Q: The target is an XRE family transcriptional regulator from Bacillota.

Target sequence: MLGTRIAALRREAGLSQAELAQRLQVSPSALGMYEQERREPSMQTLVKLSRELGVTTDYLLTGTPAEKERAELEEMLLGRIRAADQRLEQRRERPFSREELAVLFAAMLMEE

Starting antibody Fv, numbered sequentially along each chain: VH: EVQLVESGGGLVQPGGSLRLSCAASGYTFRNYLINWVRQAPGKGLEWMGWIFVAFAKTIYADSVKGRFTFSLDTSKSTAYLQMNSLRAEDTAVYYCARTKKLFVLGYWGQGTLVTVSS VL: DIQMTQSPSSLSASVGDRVTITCKASQNIDSWLAWYQQKPGKAPKALIYSASTLLSGVPYRFSGSGSGTDFTLTISSLQPEDFATYYCQQLYDFLFTFGQGTKVEIK

A: All structures and binding outcomes here are computed predictions, not measurements.

Q: The first mutant combines VH K57->A in CDR-H2 with VL W32->Y in CDR-L1. The lysine reaches target R94 and F96, and the tryptophan packs against target M76, R80 and M108. Better, worse or a tie?

A: Predicted worse, so the starting design remains the template. No reliable pose emerges. Both side chains shrink, which may cost packing at two separate patches.

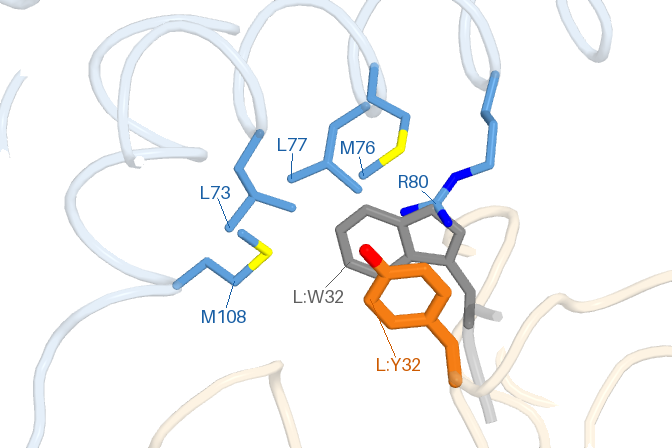
VL W32->Y near target M76, R80 and M108, with the old side chain gray, the new one orange and target residues blue. Only one of the repeated predictions is pictured each time, with dashes for its possible hydrogen bonds; the discussion ignores those that don't recur across predictions.

Q: Take VH F52->W and I59->V in CDR-H2, with VL D93->G in CDR-L3. They replace packing on target V103 and L104, a faint touch on target L88 and E93, and a salt bridge to target R87. Tighter, looser or the same?

A: Looser, by prediction. The complex is again too uncertain to read. The larger ring may fit poorly, and glycine may slacken its loop, but neither is tested alone.

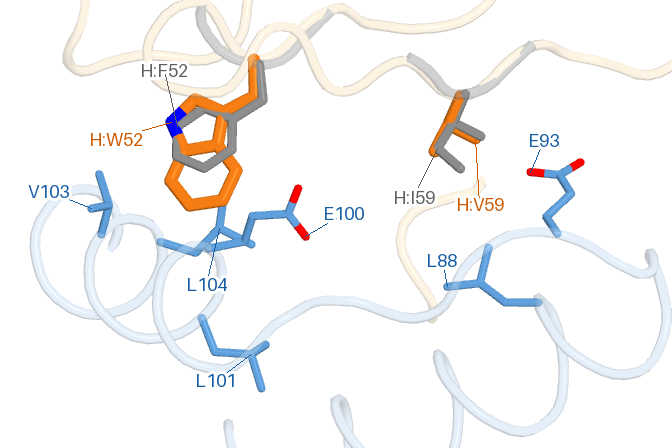
VH F52->W and I59->V, laid onto the template's pose, near target L88, E93, V103 and L104.

Q: How do VH N31->Y, VH Y107->H and VL Y92->H compare with the template? VH N31 in CDR-H1 rests on target M110, and VH Y107 in CDR-H3 grazes target E112. VL Y92 packs on target R80 and A83, its backbone hydrogen-bonding to the arginine.

A: The mutant probably matches the template, which stays. The VH contacts are much as before, while VL H92 loses the hydrogen bond and only skims the target, suggesting that the tyrosine is dispensable.

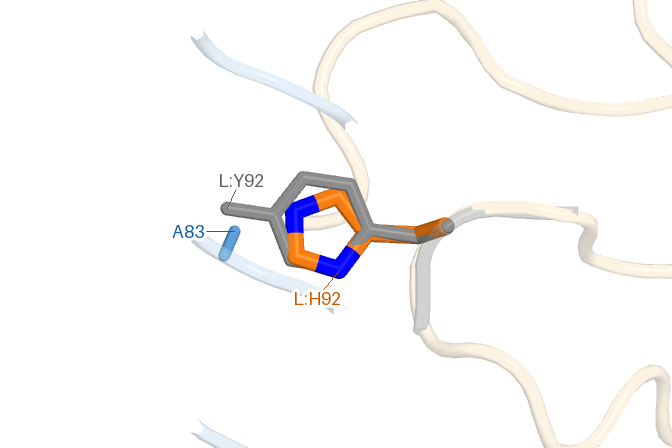
VL Y92->H near target A83, with the old binder laid onto the new pose.

Q: What does VH F55->P alone do to affinity? This CDR-H2 ring lies against target E99, E100 and V103.

A: Predicted affinity rises, and this becomes the template. Proline keeps both glutamate contacts but leaves target V103. VH K57 trades its hydrogen bond to target R94 for packing on target E100, and VH F103 gains target A107. A compact, rigid residue may seat the loop better against this acidic stretch of helix.

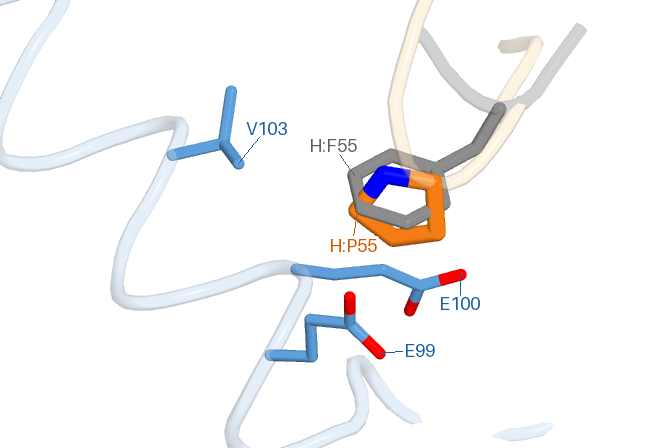
VH F55->P beside target E99, E100 and V103.

Q: Next come VH K100->A and VL W32->H. The CDR-H3 lysine forms a salt bridge with target E112, and the tryptophan covers target M76 and R80. How does this one rank?

A: Worse in the prediction. Alanine loses the bridge and only brushes target M108 and M110. Histidine keeps both contacts with a smaller ring. Lost charge pairing at the target's acidic tail or thinner packing could be responsible.

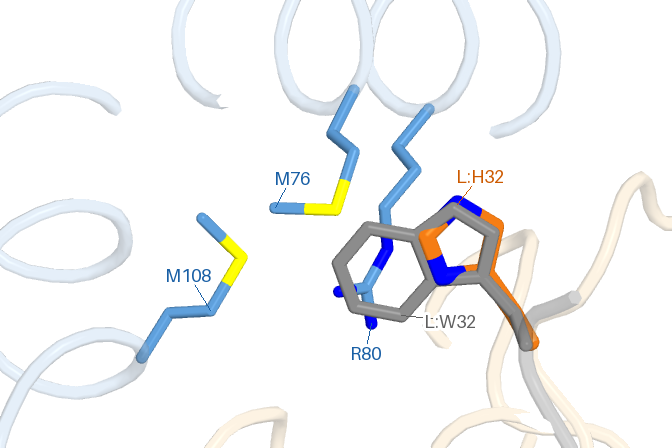
VL W32->H with target M76, R80 and M108.

Q: VL L95 in CDR-L3 packs against target R87 and R91. What is the verdict on VL L95->Y?

A: Binding is modelled as looser. Tyrosine contacts target L88 and R91 instead, and across the interface CDR-H2 loses contacts with target E99 and E100. The bulky ring may nudge the whole binder out of position.

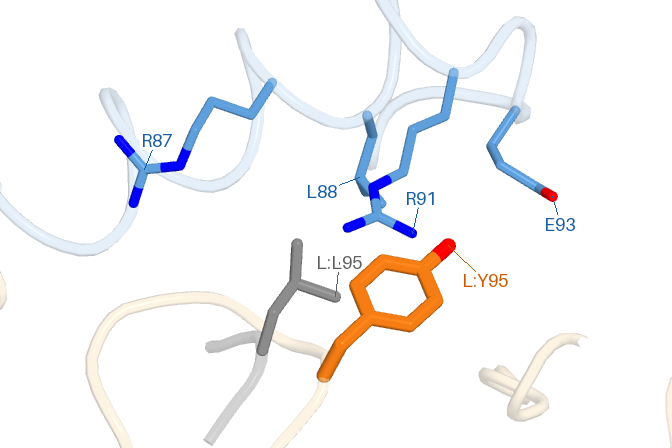
VL L95->Y among target R87, L88, R91 and E93.

Q: Consider VH F52->V, VH K101->L and VL D93->Y. The phenylalanine packs on target E100, V103 and L104. The CDR-H3 lysine pairs with target E69 and E111, and the aspartate with target R87.

A: This probably underperforms the template. Valine reaches only target V103. Leucine keeps a backbone hydrogen bond to target M110 and packs along target L109 to E111, while tyrosine rests on target R87. The new packing apparently cannot repay the lost salt bridges and smaller CDR-H2 footprint.

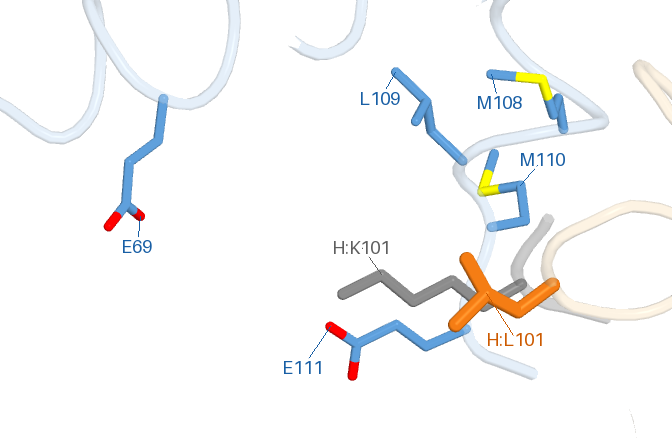
VH K101->L near target E69, L109, M110 and E111.

Q: What about VH P55->F with VL L91->Q and L95->T? Proline touches target E99 and E100. In CDR-L3, the VL L91 backbone hydrogen-bonds to target R80, and VL L95 packs on target R87 and R91.

A: Predicted affinity falls. Phenylalanine regains target V103, but glutamine makes no lasting contact, threonine only grazes target R91, and both CDR-L3 backbone bonds to target R80 disappear. Undoing the proline probably contributes, and the loosened CDR-L3 may too.

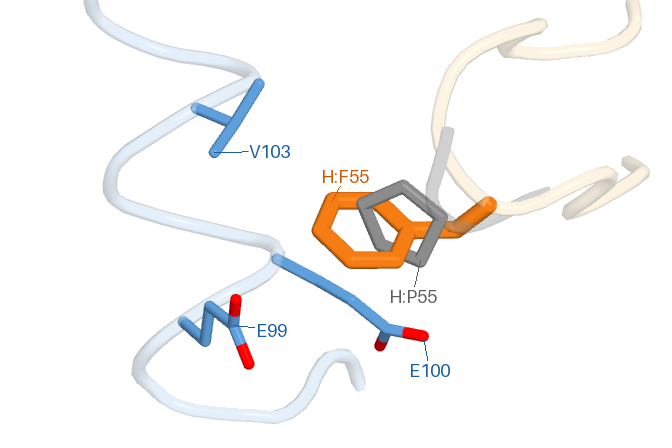
VH P55->F beside target E99, E100 and V103.

Q: Now VH Y32->D, VH A54->R and VL L95->G. The CDR-H1 tyrosine packs on target M110 and hydrogen-bonds to the backbone of target E112. The CDR-H2 alanine skims target V103, and the leucine meets target R87 and R91.

A: A predicted tie, so the template stays. All three new residues make only glancing contact. VH N31 gains target A106 and VH I59 gains target L88, which may compensate, though the contacts do not fully explain the tie.

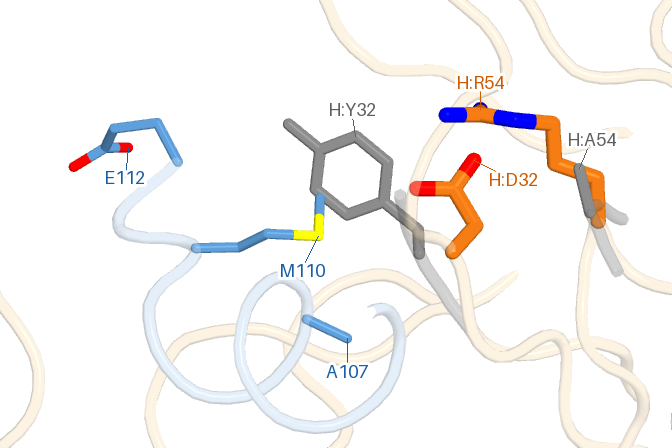
VH Y32->D and A54->R near target A107, M110 and E112.

Q: VH R98 in CDR-H3 hydrogen-bonds to the backbone of target E112, and VL D93 pairs with target R87. Is binding tighter with VH R98->K and VL D93->N?

A: It is expected to be the same, and neither is kept. Lysine preserves the hydrogen bond. Asparagine gives up the salt bridge and packs on target A83, so that bridge seems optional here.

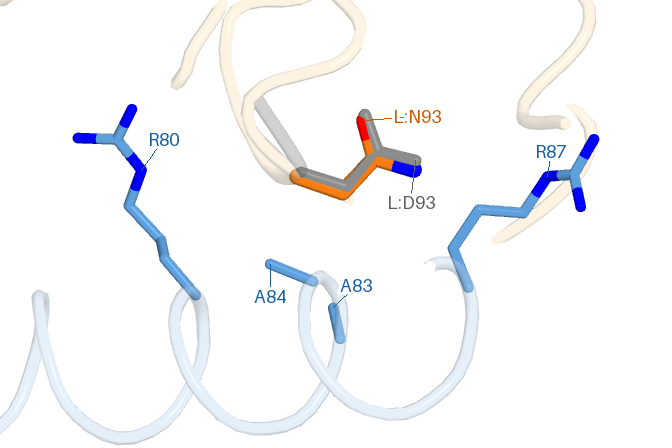
VL D93->N near target R80, A83, A84 and R87, with the old binder laid onto the new pose.

Q: How do VH A56->R, VH I59->M and VL Y92->W fare? In CDR-H2, the alanine grazes target E100 and the isoleucine packs on target F96. The tyrosine sits on target R80 and A83.

A: They probably match the template and are not carried forward. Arginine finds no stable partner, methionine adds target L88, and tryptophan adds target G79. VH L33 and F52 both lose target L104, perhaps cancelling those gains.

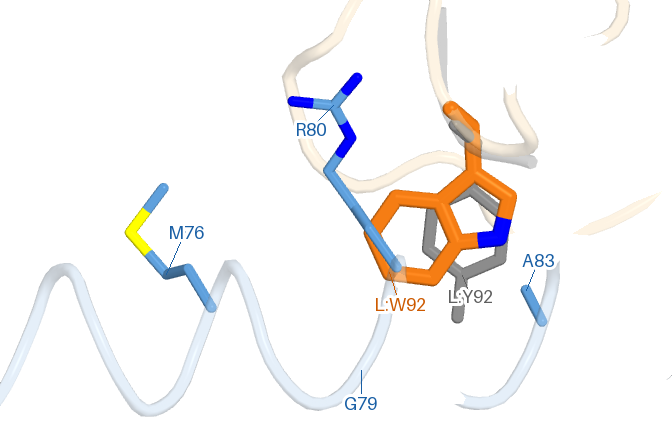
VL Y92->W against target M76, G79, R80 and A83.

Q: Take VH L102->F with VL L91->S. The CDR-H3 leucine packs on target M108 and bonds to it backbone to backbone. The VL leucine's backbone bonds to target R80. What happens to affinity?

A: Predicted affinity rises, and both enter the template. The backbone bonds survive, and phenylalanine now packs on target M76. VH T28 and R30 also pick up target E52 and L9, away from the main site. The ring plausibly suits the hydrophobic helix face and serine may ease crowding, but their shares cannot be separated.

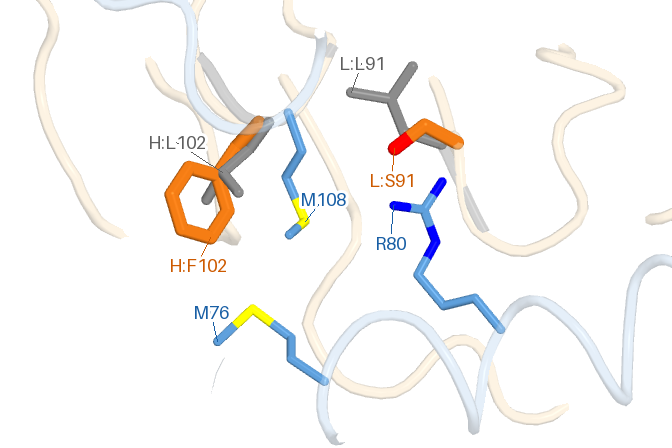
VH L102->F and VL L91->S near target M76, R80 and M108, with the old binder laid onto the new pose.

Q: Next are VH K57->R, VL Y92->M and VL L95->I. The lysine packs on target F96 and E100, close to the like charge of target R94. The tyrosine contacts target R80 and A83, and the leucine target R87. Better, worse or a tie?

A: Predicted better, and all three join the template. Arginine hydrogen-bonds to the backbone of target R94 and P95 and forms a salt bridge with target E100. Methionine keeps only target A83, and isoleucine keeps target R87. VH F102 reaches target L73 and L77, while the outlying VH T28 and R30 contacts vanish. Arginine's ability to donate several hydrogen bonds is a likely explanation, though it is not isolated.

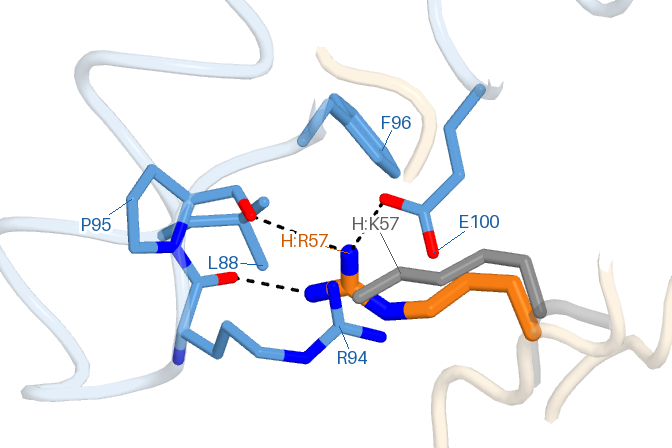
VH K57->R near target R94, P95, F96 and E100.

Q: What is the verdict on VH W50->F with VL D93->F? The CDR-H2 tryptophan packs on target F96 and L104. The aspartate touches target A83 and pairs with target R87.

A: Far looser, in the prediction. VH F50 makes no consistent contact, and VL F93 keeps the packing without the salt bridge. Since asparagine was tolerated there earlier, the missing tryptophan is the stronger suspect, although the added VL ring may also hurt.

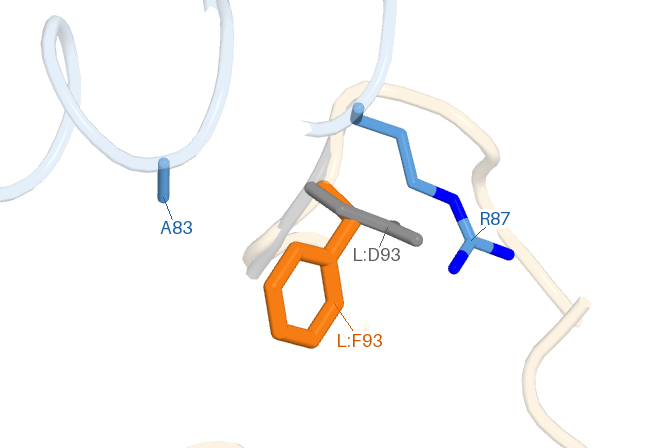
VL D93->F beside target A83 and R87, with the old binder laid onto the new pose.

Q: How do VH F102->K and VL W32->H compare? The phenylalanine packs on target L73 and L77, with backbone bonds to target R80 and M108. The tryptophan covers target M76, L77 and R80.

A: They probably underperform the template. Lysine retains only the backbone bond to target M108. Histidine gains a hydrogen bond to target R80 but loses target L77. Polar side chains seem a poor exchange for large rings on this greasy patch.

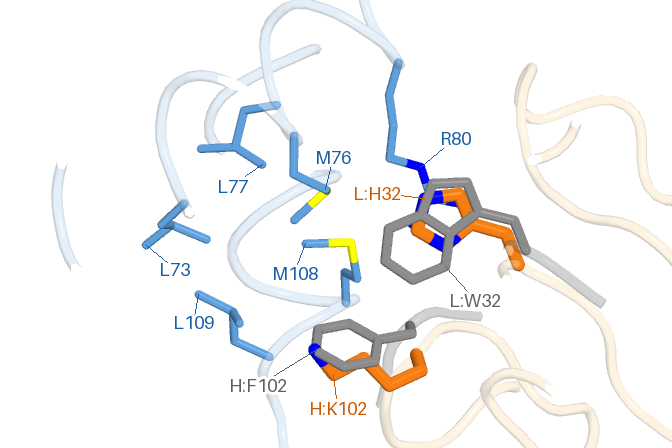
VH F102->K and VL W32->H near target L73, M76, L77, R80 and M108.

Q: And VH R57->E with VL S91->K and M92->Q? The arginine bonds to target R94, P95 and E100, the serine to target R80, and the methionine rests on target A83.

A: Predicted affinity falls sharply, with no dependable pose. Glutamate would face target E100 and lysine would face target R80, so charge repulsion at either site is plausible.

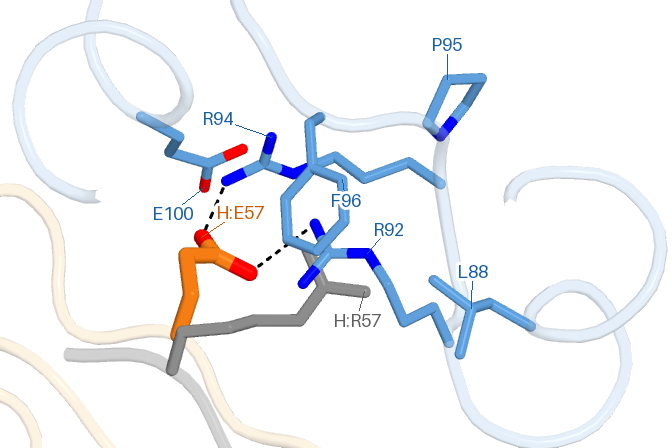
VH R57->E near target R94, P95, F96 and E100.

Q: Which design is best overall?

A: The template carrying VH F55->P, K57->R and L102->F with VL L91->S, Y92->M and L95->I. It is predicted to bind far better than the start, with moderate confidence in its interface.

Its sequence: VH: EVQLVESGGGLVQPGGSLRLSCAASGYTFRNYLINWVRQAPGKGLEWMGWIFVAPARTIYADSVKGRFTFSLDTSKSTAYLQMNSLRAEDTAVYYCARTKKFFVLGYWGQGTLVTVSS VL: DIQMTQSPSSLSASVGDRVTITCKASQNIDSWLAWYQQKPGKAPKALIYSASTLLSGVPYRFSGSGSGTDFTLTISSLQPEDFATYYCQQSMDFIFTFGQGTKVEIK

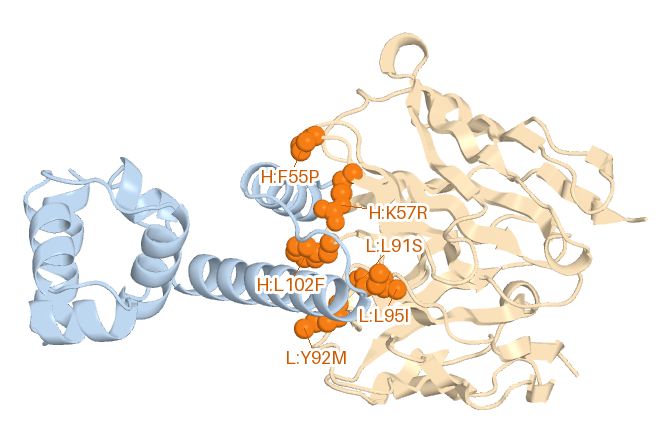
The whole final complex, with the target pale blue, the binder pale orange and side chains that differ from the start as orange spheres.

Q: What does this target want from a binder?

A: The predictions favor aromatic cover for its hydrophobic surfaces: VH W50, VH F52 and VL F94 over target F96, V103 and L104, and VH F102, VH F103 and VL W32 over target L73, M76, L77, A107 and M108.

Around these, they favor positive side chains facing acids: VH R57 at target E100, and VH K100 and K101 at the E111–E112 tail. Proline suits VH 55, a small serine suits VL 91 beside target R80, and an aliphatic residue serves at VL 95. VL 92 accepts several side chains.

They disfavor tyrosine at VL 95. Also best avoided are smaller rings at VH 50 or VL 32, resizing VH 52, rings at VL 93, lysine at VH 102, and like charges facing target E100 or R80. Those warnings are less certain, because each comes from mutants carrying several mutations.